Target, a bacterial T/G mismatch-specific endonuclease: MQNVLSKNNKAEILIRKSIFRLGIRYRLHDNRLPGCPDIVIPKHKTVIFINGCLWHGHNCKRGAIPKTNIKYWTEKIKRNKERDFENIMDLFLLNWRVITIWECSFRGLGKDNINILASECYRFLISGERYLELDSSFKSLIYKAKSP

Starting antibody Fv, heavy and light variable domains: VH: DVQLQESGPSLVKPSQTLSLTCSVTGDSFTKGSWSWIRKFPGNRLEYMGYVRSSGQTGYNPSLKSRISITRDTSKNQYYLDLNSVTTEDTATYYCANFSPKYWGQGTLVTVSA VL: DIVLTQSPATLSVTPGNSVSLSCRASQSVGKFLHWYQQKSHESPRLLIKYADTLKSGIPSRFRGRGRGTRFRLSINSVETEDFGMYFCQQLFVPPFTFGGGTKLEIK

Predicted structure:
């Protein structure tokens, strides 16, 4: 557990640094906003959630429910998923734009590939879009774009 | 368990202000958004607007100059004021949470001379 | 405003048969769409949230599918208690508009 948390914190820091290098000013963990988003970008009225796939119940293999204590985990993850969606809809009601970055989109990526993920966040920020979800399918697009 | 209950007049004359109260029990006004929704004759639903416990509001643009939604956190109540009503405002008015998962029972308001 | 178009306006069905109701959005709403049932003299009842997630306590014969601009609500083996109005609502762009409804009635 501690090693998993340390790795996620480290990836979050790398993502934040990449966003900052693109000239984007941000705030961290604004408790006044629904869901206390990990990153808040007031200039673009955008929040970023960086979600662990297990804890937030992503539909990838990293989100698979542990077989030990399956009833406890099923109920816990169900509540987390419901709360996550309600927070996002509440943010939409307040006219915030939302980026969800799933662990499976950046796990195992080096610093250069995290910069590509941050560039996709920047593209979103200067667009008119309201919601962006980055998961393992985005990582696959990175690899395809590098193929001749 | 959340319960919402509308109260107010059932008859309002044209050009007057329609005023309704929603009383919330079983939850606190410390977070979230609370909505007004109406259903016209003919079964069309319209999202009217919301208020948060902070007092922040957002309104359907179709109503923007006529609508006011306010709250009183000490009473666990929020309110609808709709100015300058016409017969086209005859509807069943519901209070609800923002998403909405919880609905009041609804109150029919008729606008008639 | 995002316009939600529901079809058909009225759907007649014999109990025991299955039906599918359509909701189309004028622009993408992702997965941020709810389905409601409203019977005469009752408040709307949430059936399906986030396009495909069944609300606790709703019978499993109800199923939601869709993403983006096209959504469907299916009812497997319609029961007599299922007759009434059905509405979709988008929760992506305020105001959170509703569809015009589909009346499900006995054939």
């Amino acid at each position: 557990m501690q090693n998993v948390l340390s790795k996620n914190n480290k990836a979050e820091i790398l993502i934040r640094k990449s966003i900052f290098r693109l000239g984007i000013r941000y705030r961290l963990h604004d408790n006044r906003l629904p869901g206390c988003p990990d990153i808040v970008i007031p200039k673009h009225k955008t929040v970023i959630f960086i979600n662990g796939c297990l804890w937030h119940g992503h539909n990838c293999k990293r989100g698979a429910i542990p077989k030990t204590n399956i009833k406890y985990w099923t109920e816990k993850i169900k509540r987390n998923k419901e709360r996550d969606f309600e927070n996002i809809m509440d943010l939409f009601l307040l006219n915030w734009r939302v980026i969800t970055i799933w662990e499976c989109s950046f796990r195992g990526l080096g610093k250069d590939n995290i910069n590509i993920l941050a560039s996709e966040c920047y593209r979103f920020l200067i667009s008119g879009e309201r919601y962006l979800e980055l998961d393992s399918s985005f990582k696959s697009l990175i690899y395809k774009a590098k193929s001749p | 368990d959340v319960q919402l209950q509308e109260s107010g007049p059932s008859l309002v004359k044209p050009s007057q202000t329609l005023s309704l109260t929603c009383s919330v029990t079983g939850d606190s006004f410390t977070k979230g958004s609370w909505s007004w929704i109406r259903k016209f004759p003919g079964n069309r639903l319209e999202y009217m607007g919301y208020v948060r416990s902070s007092g922040q509001t957002g309104y359907n643009p179709s109503l923007k100059s006529r609508i006011s939604i306010t709250r009183d956190t000490s009473k666990n109540q929020y309110y609808l004021d709709l100015n300058s009503v016409t017969t086209e405002d005859t509807a069943t008015y519901y209070c609800a949470n923002f998403s909405p998962k919880y609905w009041g029972q609804g109150t029919l308001v008729t606008v008639s001379a | 405003d995002i316009v939600l178009t529901q079809s058909p306006a009225t759907l007649s069905v014999t109990p025991g048969n299955s039906v599918s109701l359509s909701c189309r959005a004028s622009q993408s709403v992702g997965k941020f769409l709810h389905w409601y049932q409203q019977k005469s003299h009752e408040s709307p009842r949430l059936l399906i949230k986030y396009a495909d997630t069944l609300k606790s306590g709703i019978p499993s014969r109800f199923r939601g599918r869709g993403r983006g601009t096209r959504f469907r609500l299916s009812i497997n083996s319609v029961e007599t208690e299922d007759f009434g109005m059905y509405f979709c609502q988008q929760l992506f762009v305020p105001p959170f508009t509703f569809g015009g409804g589909t009346k499900l009635e006995i054939k």

The site is largely helical. On the target, hydrophobic F85, I88, M89, F92, L93 and L94 lie among acidic E82, E86 and D90, with K78, P34, R130, Y131 and E133 around them. At the start, the heavy chain mainly meets D90, L93 and L94, while the light chain covers F85, F92 and the R130 to E133 stretch. Numbering runs sequentially along each chain rather than following an antibody scheme.

All structures and binding effects here are computed predictions, not experimental measurements. Each step is compared with the working design, the best so far.

Q: What happens with light G30→L / F92→L?

A: The pair is predicted to be neutral and is not kept. In CDR-L1, light L30 reaches target Y131, where glycine made no lasting contact. In CDR-L3, light L92 gives up Y131 but retains target F92 and the backbone hydrogen bond to target R130. The gain and loss may offset each other.

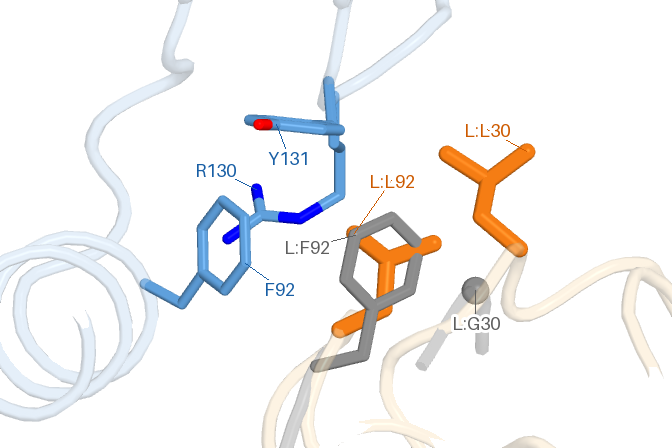
Light G30→L and F92→L beside target F92, R130 and Y131, with old side chains gray, new ones orange and target residues blue. Only one of the repeated predictions is pictured each time, with dashes for its possible hydrogen bonds; the text goes by what most predictions agree on, which may be fewer bonds.

Q: How does heavy R52→Y / P100→R fare?

A: It ranks higher and becomes the working design. In CDR-H2, heavy position 52 trades a salt bridge to target D90 for a ring lying against P34, D90 and L94. Heavy R100 in CDR-H3 only grazes target E86, but neighboring heavy S99 now contacts E86 and hydrogen-bonds to D90. Covering nonpolar surface while D90 gains another polar partner may explain the result, though neither swap is tested alone.

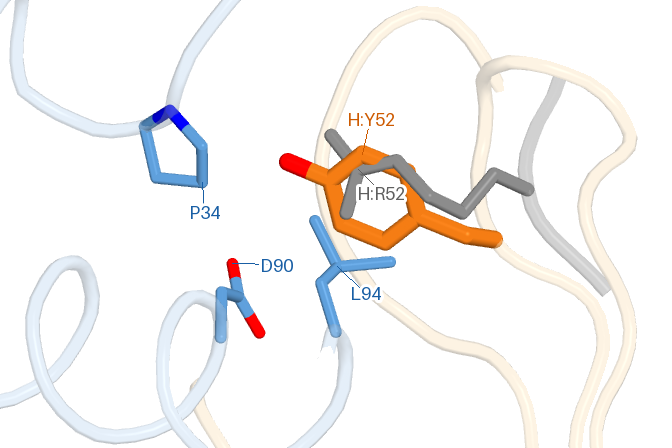
Heavy R52→Y with target P34, D90 and L94.

Q: What about heavy S99→T / light P94→L?

A: These swaps are expected to hurt and are dropped. Heavy T99 stays against target E86 but lacks serine's hydrogen bond to D90. Light L94 in CDR-L3 loses proline's contact with target L93, and the salt bridge from heavy K101 to target E86 also disappears. Any of these losses could contribute.

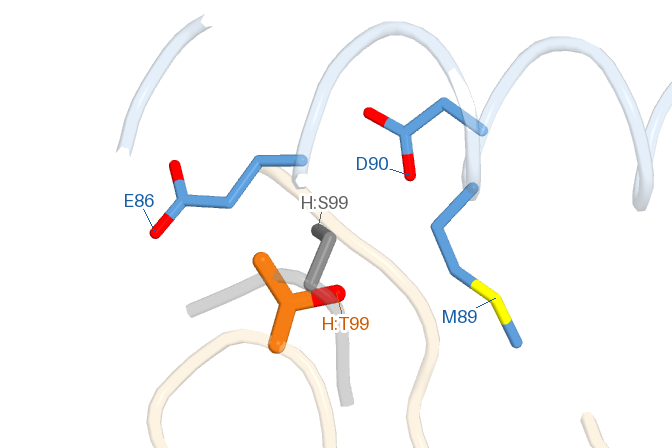
Heavy S99→T near target E86, M89 and D90.

Q: How does light K31→W / H34→W compare?

A: It ranks far lower and is set aside. Light W31 adds contact with target I88 and Y131, but replaces the salt bridge to E133 with a hydrogen bond. Light W34 rests against target F85. Elsewhere, heavy S99 loses its bond to target D90, heavy K101 its bridge to E86, and light P94 its contact with L93. The bulky rings may disturb the wider fit.

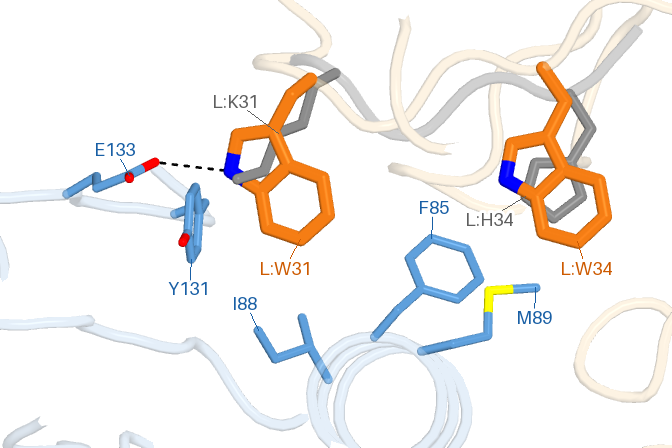
Light K31→W and H34→W among target F85, I88, M89, Y131 and E133.

Q: What comes of heavy S99→Y / light F96→Y?

A: The result is a poorer predicted binder, so the working design stands. Heavy Y99 still hydrogen-bonds to target D90 and adds M89, but light Y96 in CDR-L3 loses target F92. Heavy F98 gains contacts, while heavy Y52 and Q56 leave target L94 and heavy Y50 loses its bond to the L93 backbone. Keeping the D90 bond appears not to be enough when the surrounding contacts shift.

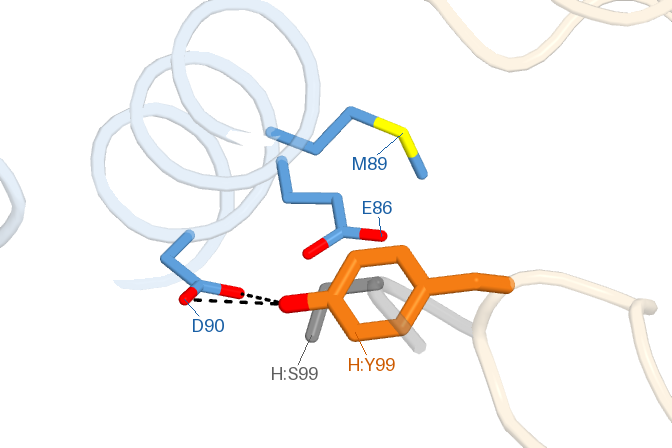
Heavy S99→Y alongside target E86, M89 and D90.

Q: What is the effect of heavy F98→L / light H34→V / light F96→M?

A: The combination is predicted to stabilize the complex and is carried forward. Light M96 meets target F92 and L93 just as phenylalanine did, while heavy L98 and light V34 make little or no target contact. Heavy Y47 gains target L93 and heavy R100 settles against E86, though heavy K101 loses its bridge there. Smaller or more flexible side chains may let their neighbors fit better, but the contacts give no clear explanation.

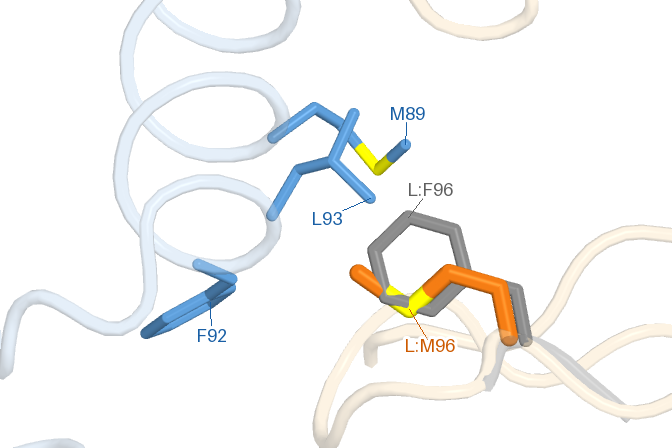
Light F96→M with target M89, F92 and L93.

Q: Where does light G30→L / V34→H land?

A: It ranks about the same and is not adopted. Light L30 again finds target Y131, while light H34 lacks even valine's faint contact with F85. Light Y50 gains target M89 as heavy R100 loses E86. The return of histidine suggests that valine was not essential to the previous gain.

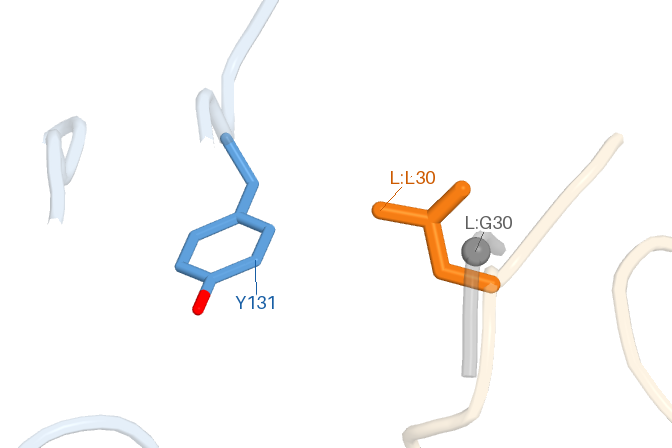
Light G30→L next to target Y131.

Q: And light F92→L / P94→V?

A: The predicted effect is neutral, leaving the working design as it is. Light L92 lets go of target Y131 but keeps F92 and R130. Light V94 holds target L93 while losing F92. Both positions seem to tolerate these aliphatic replacements.

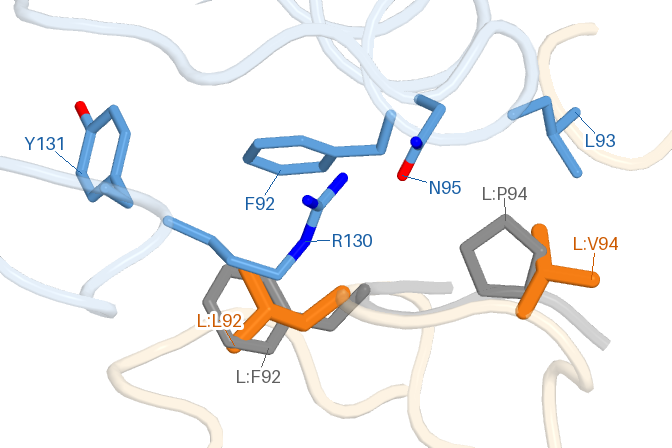
Light F92→L and P94→V near target F92, L93, N95, R130 and Y131.

Q: What follows from heavy Y50→R / light Y50→D / light P94→I?

A: This set is predicted to be strongly deleterious and is discarded. Heavy R50 hydrogen-bonds to the backbone of target L93 but loses L94. Light D50 remains against target F85, light I94 loses target F92, and heavy S33 no longer bonds to D90. Since valine at light 94 lost the same contact without apparent harm, the likelier cost is placing charges against hydrophobic surface.

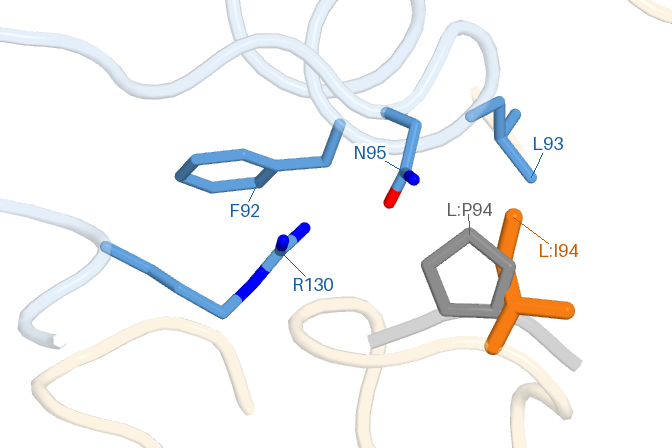
Light P94→I beside target F92, L93, N95 and R130.

Q: How does heavy S99→Y / light F92→D turn out?

A: It gives a much poorer predicted binder and is not kept. This time heavy Y99 touches target D90 without a hydrogen bond and loses M89. Light D92 forms a salt bridge with target R130 but abandons target F92 and Y131. The new charge pair does not appear to repay those losses.

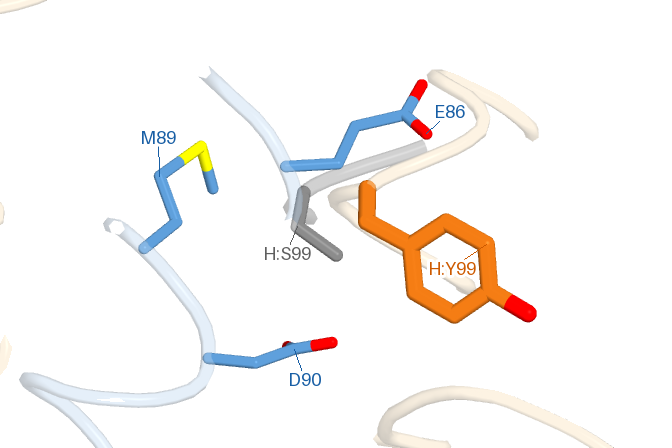
Heavy S99→Y with target E86, M89 and D90.

Q: What does light S56→A / L91→G / P94→F do?

A: The ranking hardly moves, and the swaps are left behind. Light A56, like serine, only brushes target K78. Light G91 gives up most of leucine's contact with target M89, and light F94 keeps target L93 but not F92. Heavy Y52 and Q56 also lose contacts, so the interface changes do not explain the even result.

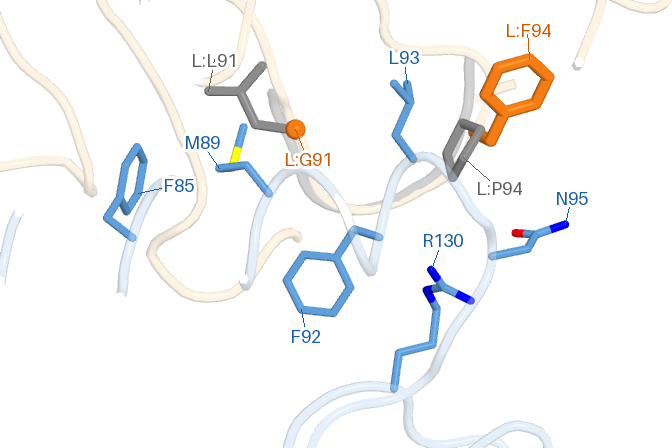
Light L91→G and P94→F among target F85, M89, F92, L93, N95 and R130.

Q: What about heavy G32→Y / light V34→F / light F92→Q?

A: Together they are predicted to destabilize the complex, so they are dropped. Heavy Y32 reaches target E86, and light F34 meets F85 and M89. However, light Q92 retains only target R130, light M96 loses target F92, and light P94 shifts from L93 to N95. As with aspartate, a polar side chain at light 92 may cover this hydrophobic patch poorly.

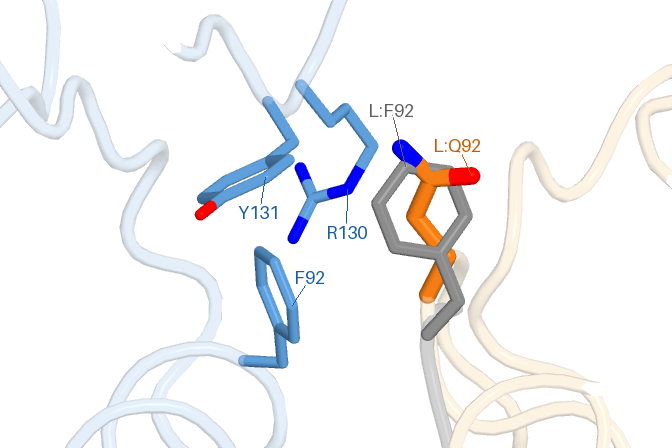
Light F92→Q near target F92, R130 and Y131.

Q: How does heavy Q56→N / light Y50→L rank?

A: It is level with the working design, which stays. The shorter heavy N56 only just reaches target L94, while light L50 in CDR-L2 covers F85 as tyrosine did. Nonpolar contact may matter more at light 50 than the ring itself.

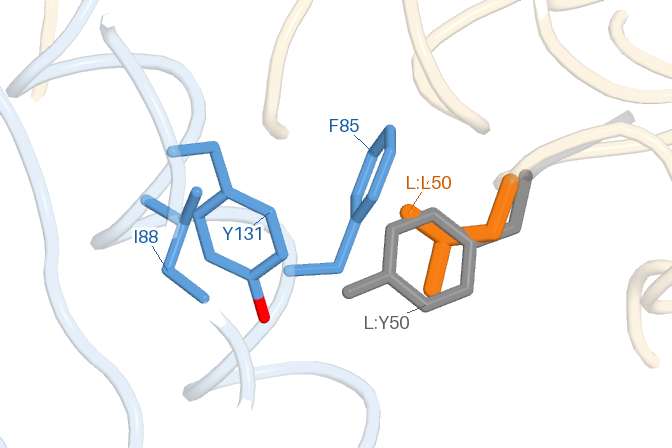
Light Y50→L beside target F85, I88 and Y131.

Q: What results from heavy S33→Y / S99→G?

A: The pair ranks lower and is set aside. Both serines hydrogen-bonded to target D90, and neither replacement does. Heavy Y33 in CDR-H1 spreads over target D90, L93 and L94, but heavy Y47, Y50 and Y52 lose contacts with L93, L94 and P34, respectively. The new ring may displace its neighbors while the carboxylate is left short of partners.

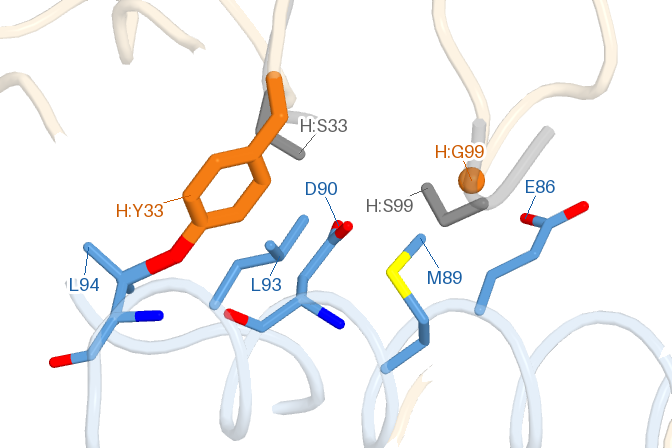
Heavy S33→Y and S99→G around target E86, M89, D90, L93 and L94.

Q: What happens with light S56→Y / L91→F?

A: These swaps are expected to help and join the working design. Light Y56 in CDR-L2 lies against target K78, which serine scarcely reached. Light F91 in CDR-L3 extends leucine's contact with target M89 to F85 and F92. Light V34, Y50 and P94 gain contacts too, although light M96 loses target F92. Fuller coverage of the helix is a plausible reason, but the two rings' contributions cannot be separated.

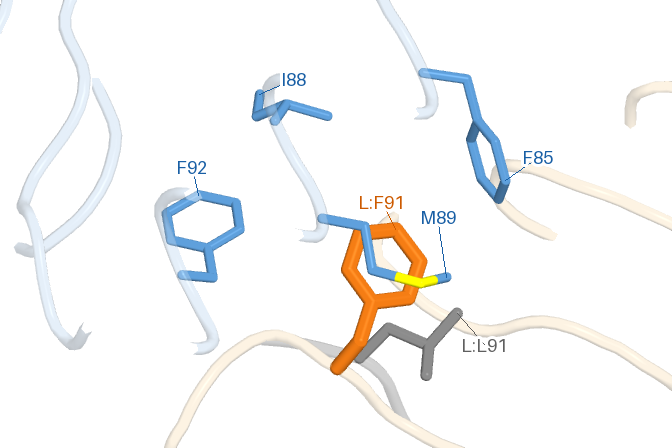
Light L91→F with target F85, I88, M89 and F92.

Q: What is the outcome of heavy Y52→F / R100→H?

A: It is predicted to be neutral and is not taken up. Heavy F52 keeps target P34, D90 and L94, suggesting that the hydroxyl is dispensable. Heavy H100 exchanges arginine's salt bridge to target E86 for contact with M89, with no evident net cost.

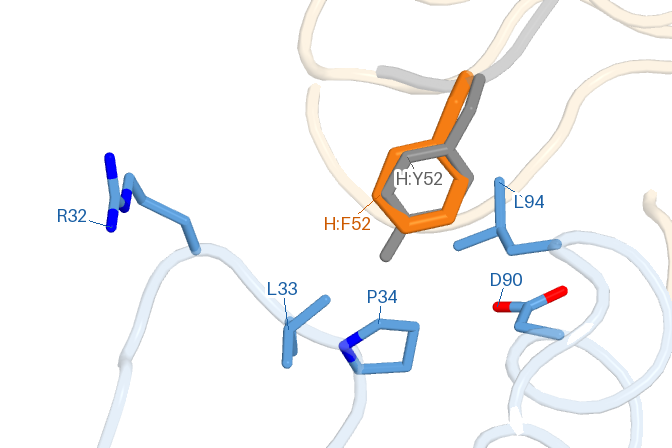
Heavy Y52→F near target R32, L33, P34, D90 and L94.

Q: How does heavy S33→P / Y52→L fare?

A: It ranks about the same, so the working design is unchanged. Heavy P33 loses the hydrogen bond to target D90 but nestles against D90, L93 and L94, while heavy L52 keeps only L94. Heavy R100 gains a salt bridge to D90, which may compensate for the missing serine.

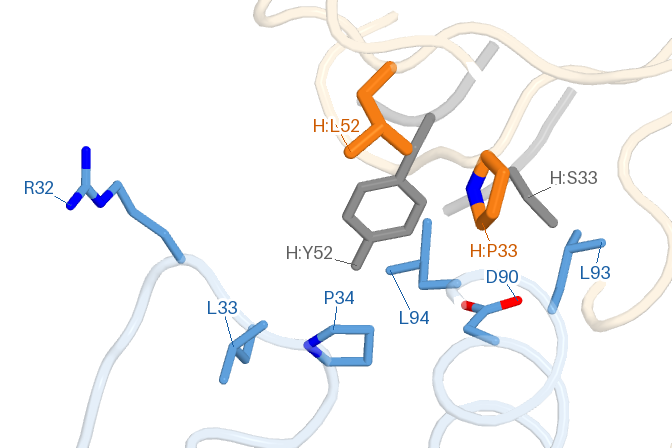
Heavy S33→P and Y52→L beside target R32, L33, P34, D90, L93 and L94.

The best design overall carries heavy R52→Y / F98→L / P100→R and light H34→V / S56→Y / L91→F / F96→M. It is a far better predicted binder than the start, and its interface is modelled with confidence.

Final sequence: VH: DVQLQESGPSLVKPSQTLSLTCSVTGDSFTKGSWSWIRKFPGNRLEYMGYVYSSGQTGYNPSLKSRISITRDTSKNQYYLDLNSVTTEDTATYYCANLSRKYWGQGTLVTVSA VL: DIVLTQSPATLSVTPGNSVSLSCRASQSVGKFLVWYQQKSHESPRLLIKYADTLKYGIPSRFRGRGRGTRFRLSINSVETEDFGMYFCQQFFVPPMTFGGGTKLEIK

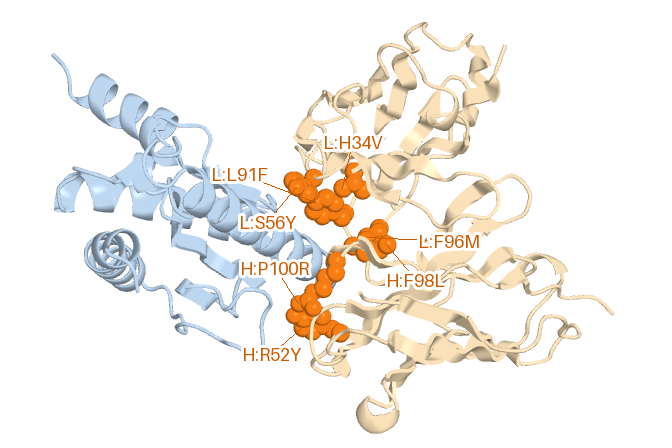
The whole final complex, with the target pale blue, the binder pale orange and side chains that differ from the start as orange spheres.

For this target, the predictions favor broad nonpolar coverage of F85, I88, M89, F92, L93 and L94. Light F32, Y50, F91, P94 and M96 and heavy Y47, Y50 and Y52 provide much of it. Light 92 seems to need a hydrophobic side chain, phenylalanine or leucine, with its backbone bonded to target R130. Heavy 52 accepts either tyrosine or phenylalanine, and light Y56 extends the interface to target K78.

They also favor polar partners for the target's acids: heavy S33 and S99 for D90, heavy R100 for E86, heavy K101 for E82 and light K31 for E133. Some of these can be exchanged, but every design replacing heavy S99 ranks lower.

The predictions disfavor designs with charges at position 50 of both chains, polar residues at light 92, or large rings at heavy 33 and light 31 and 34. Because the swaps come in groups, these cautions apply most firmly to the combinations tried.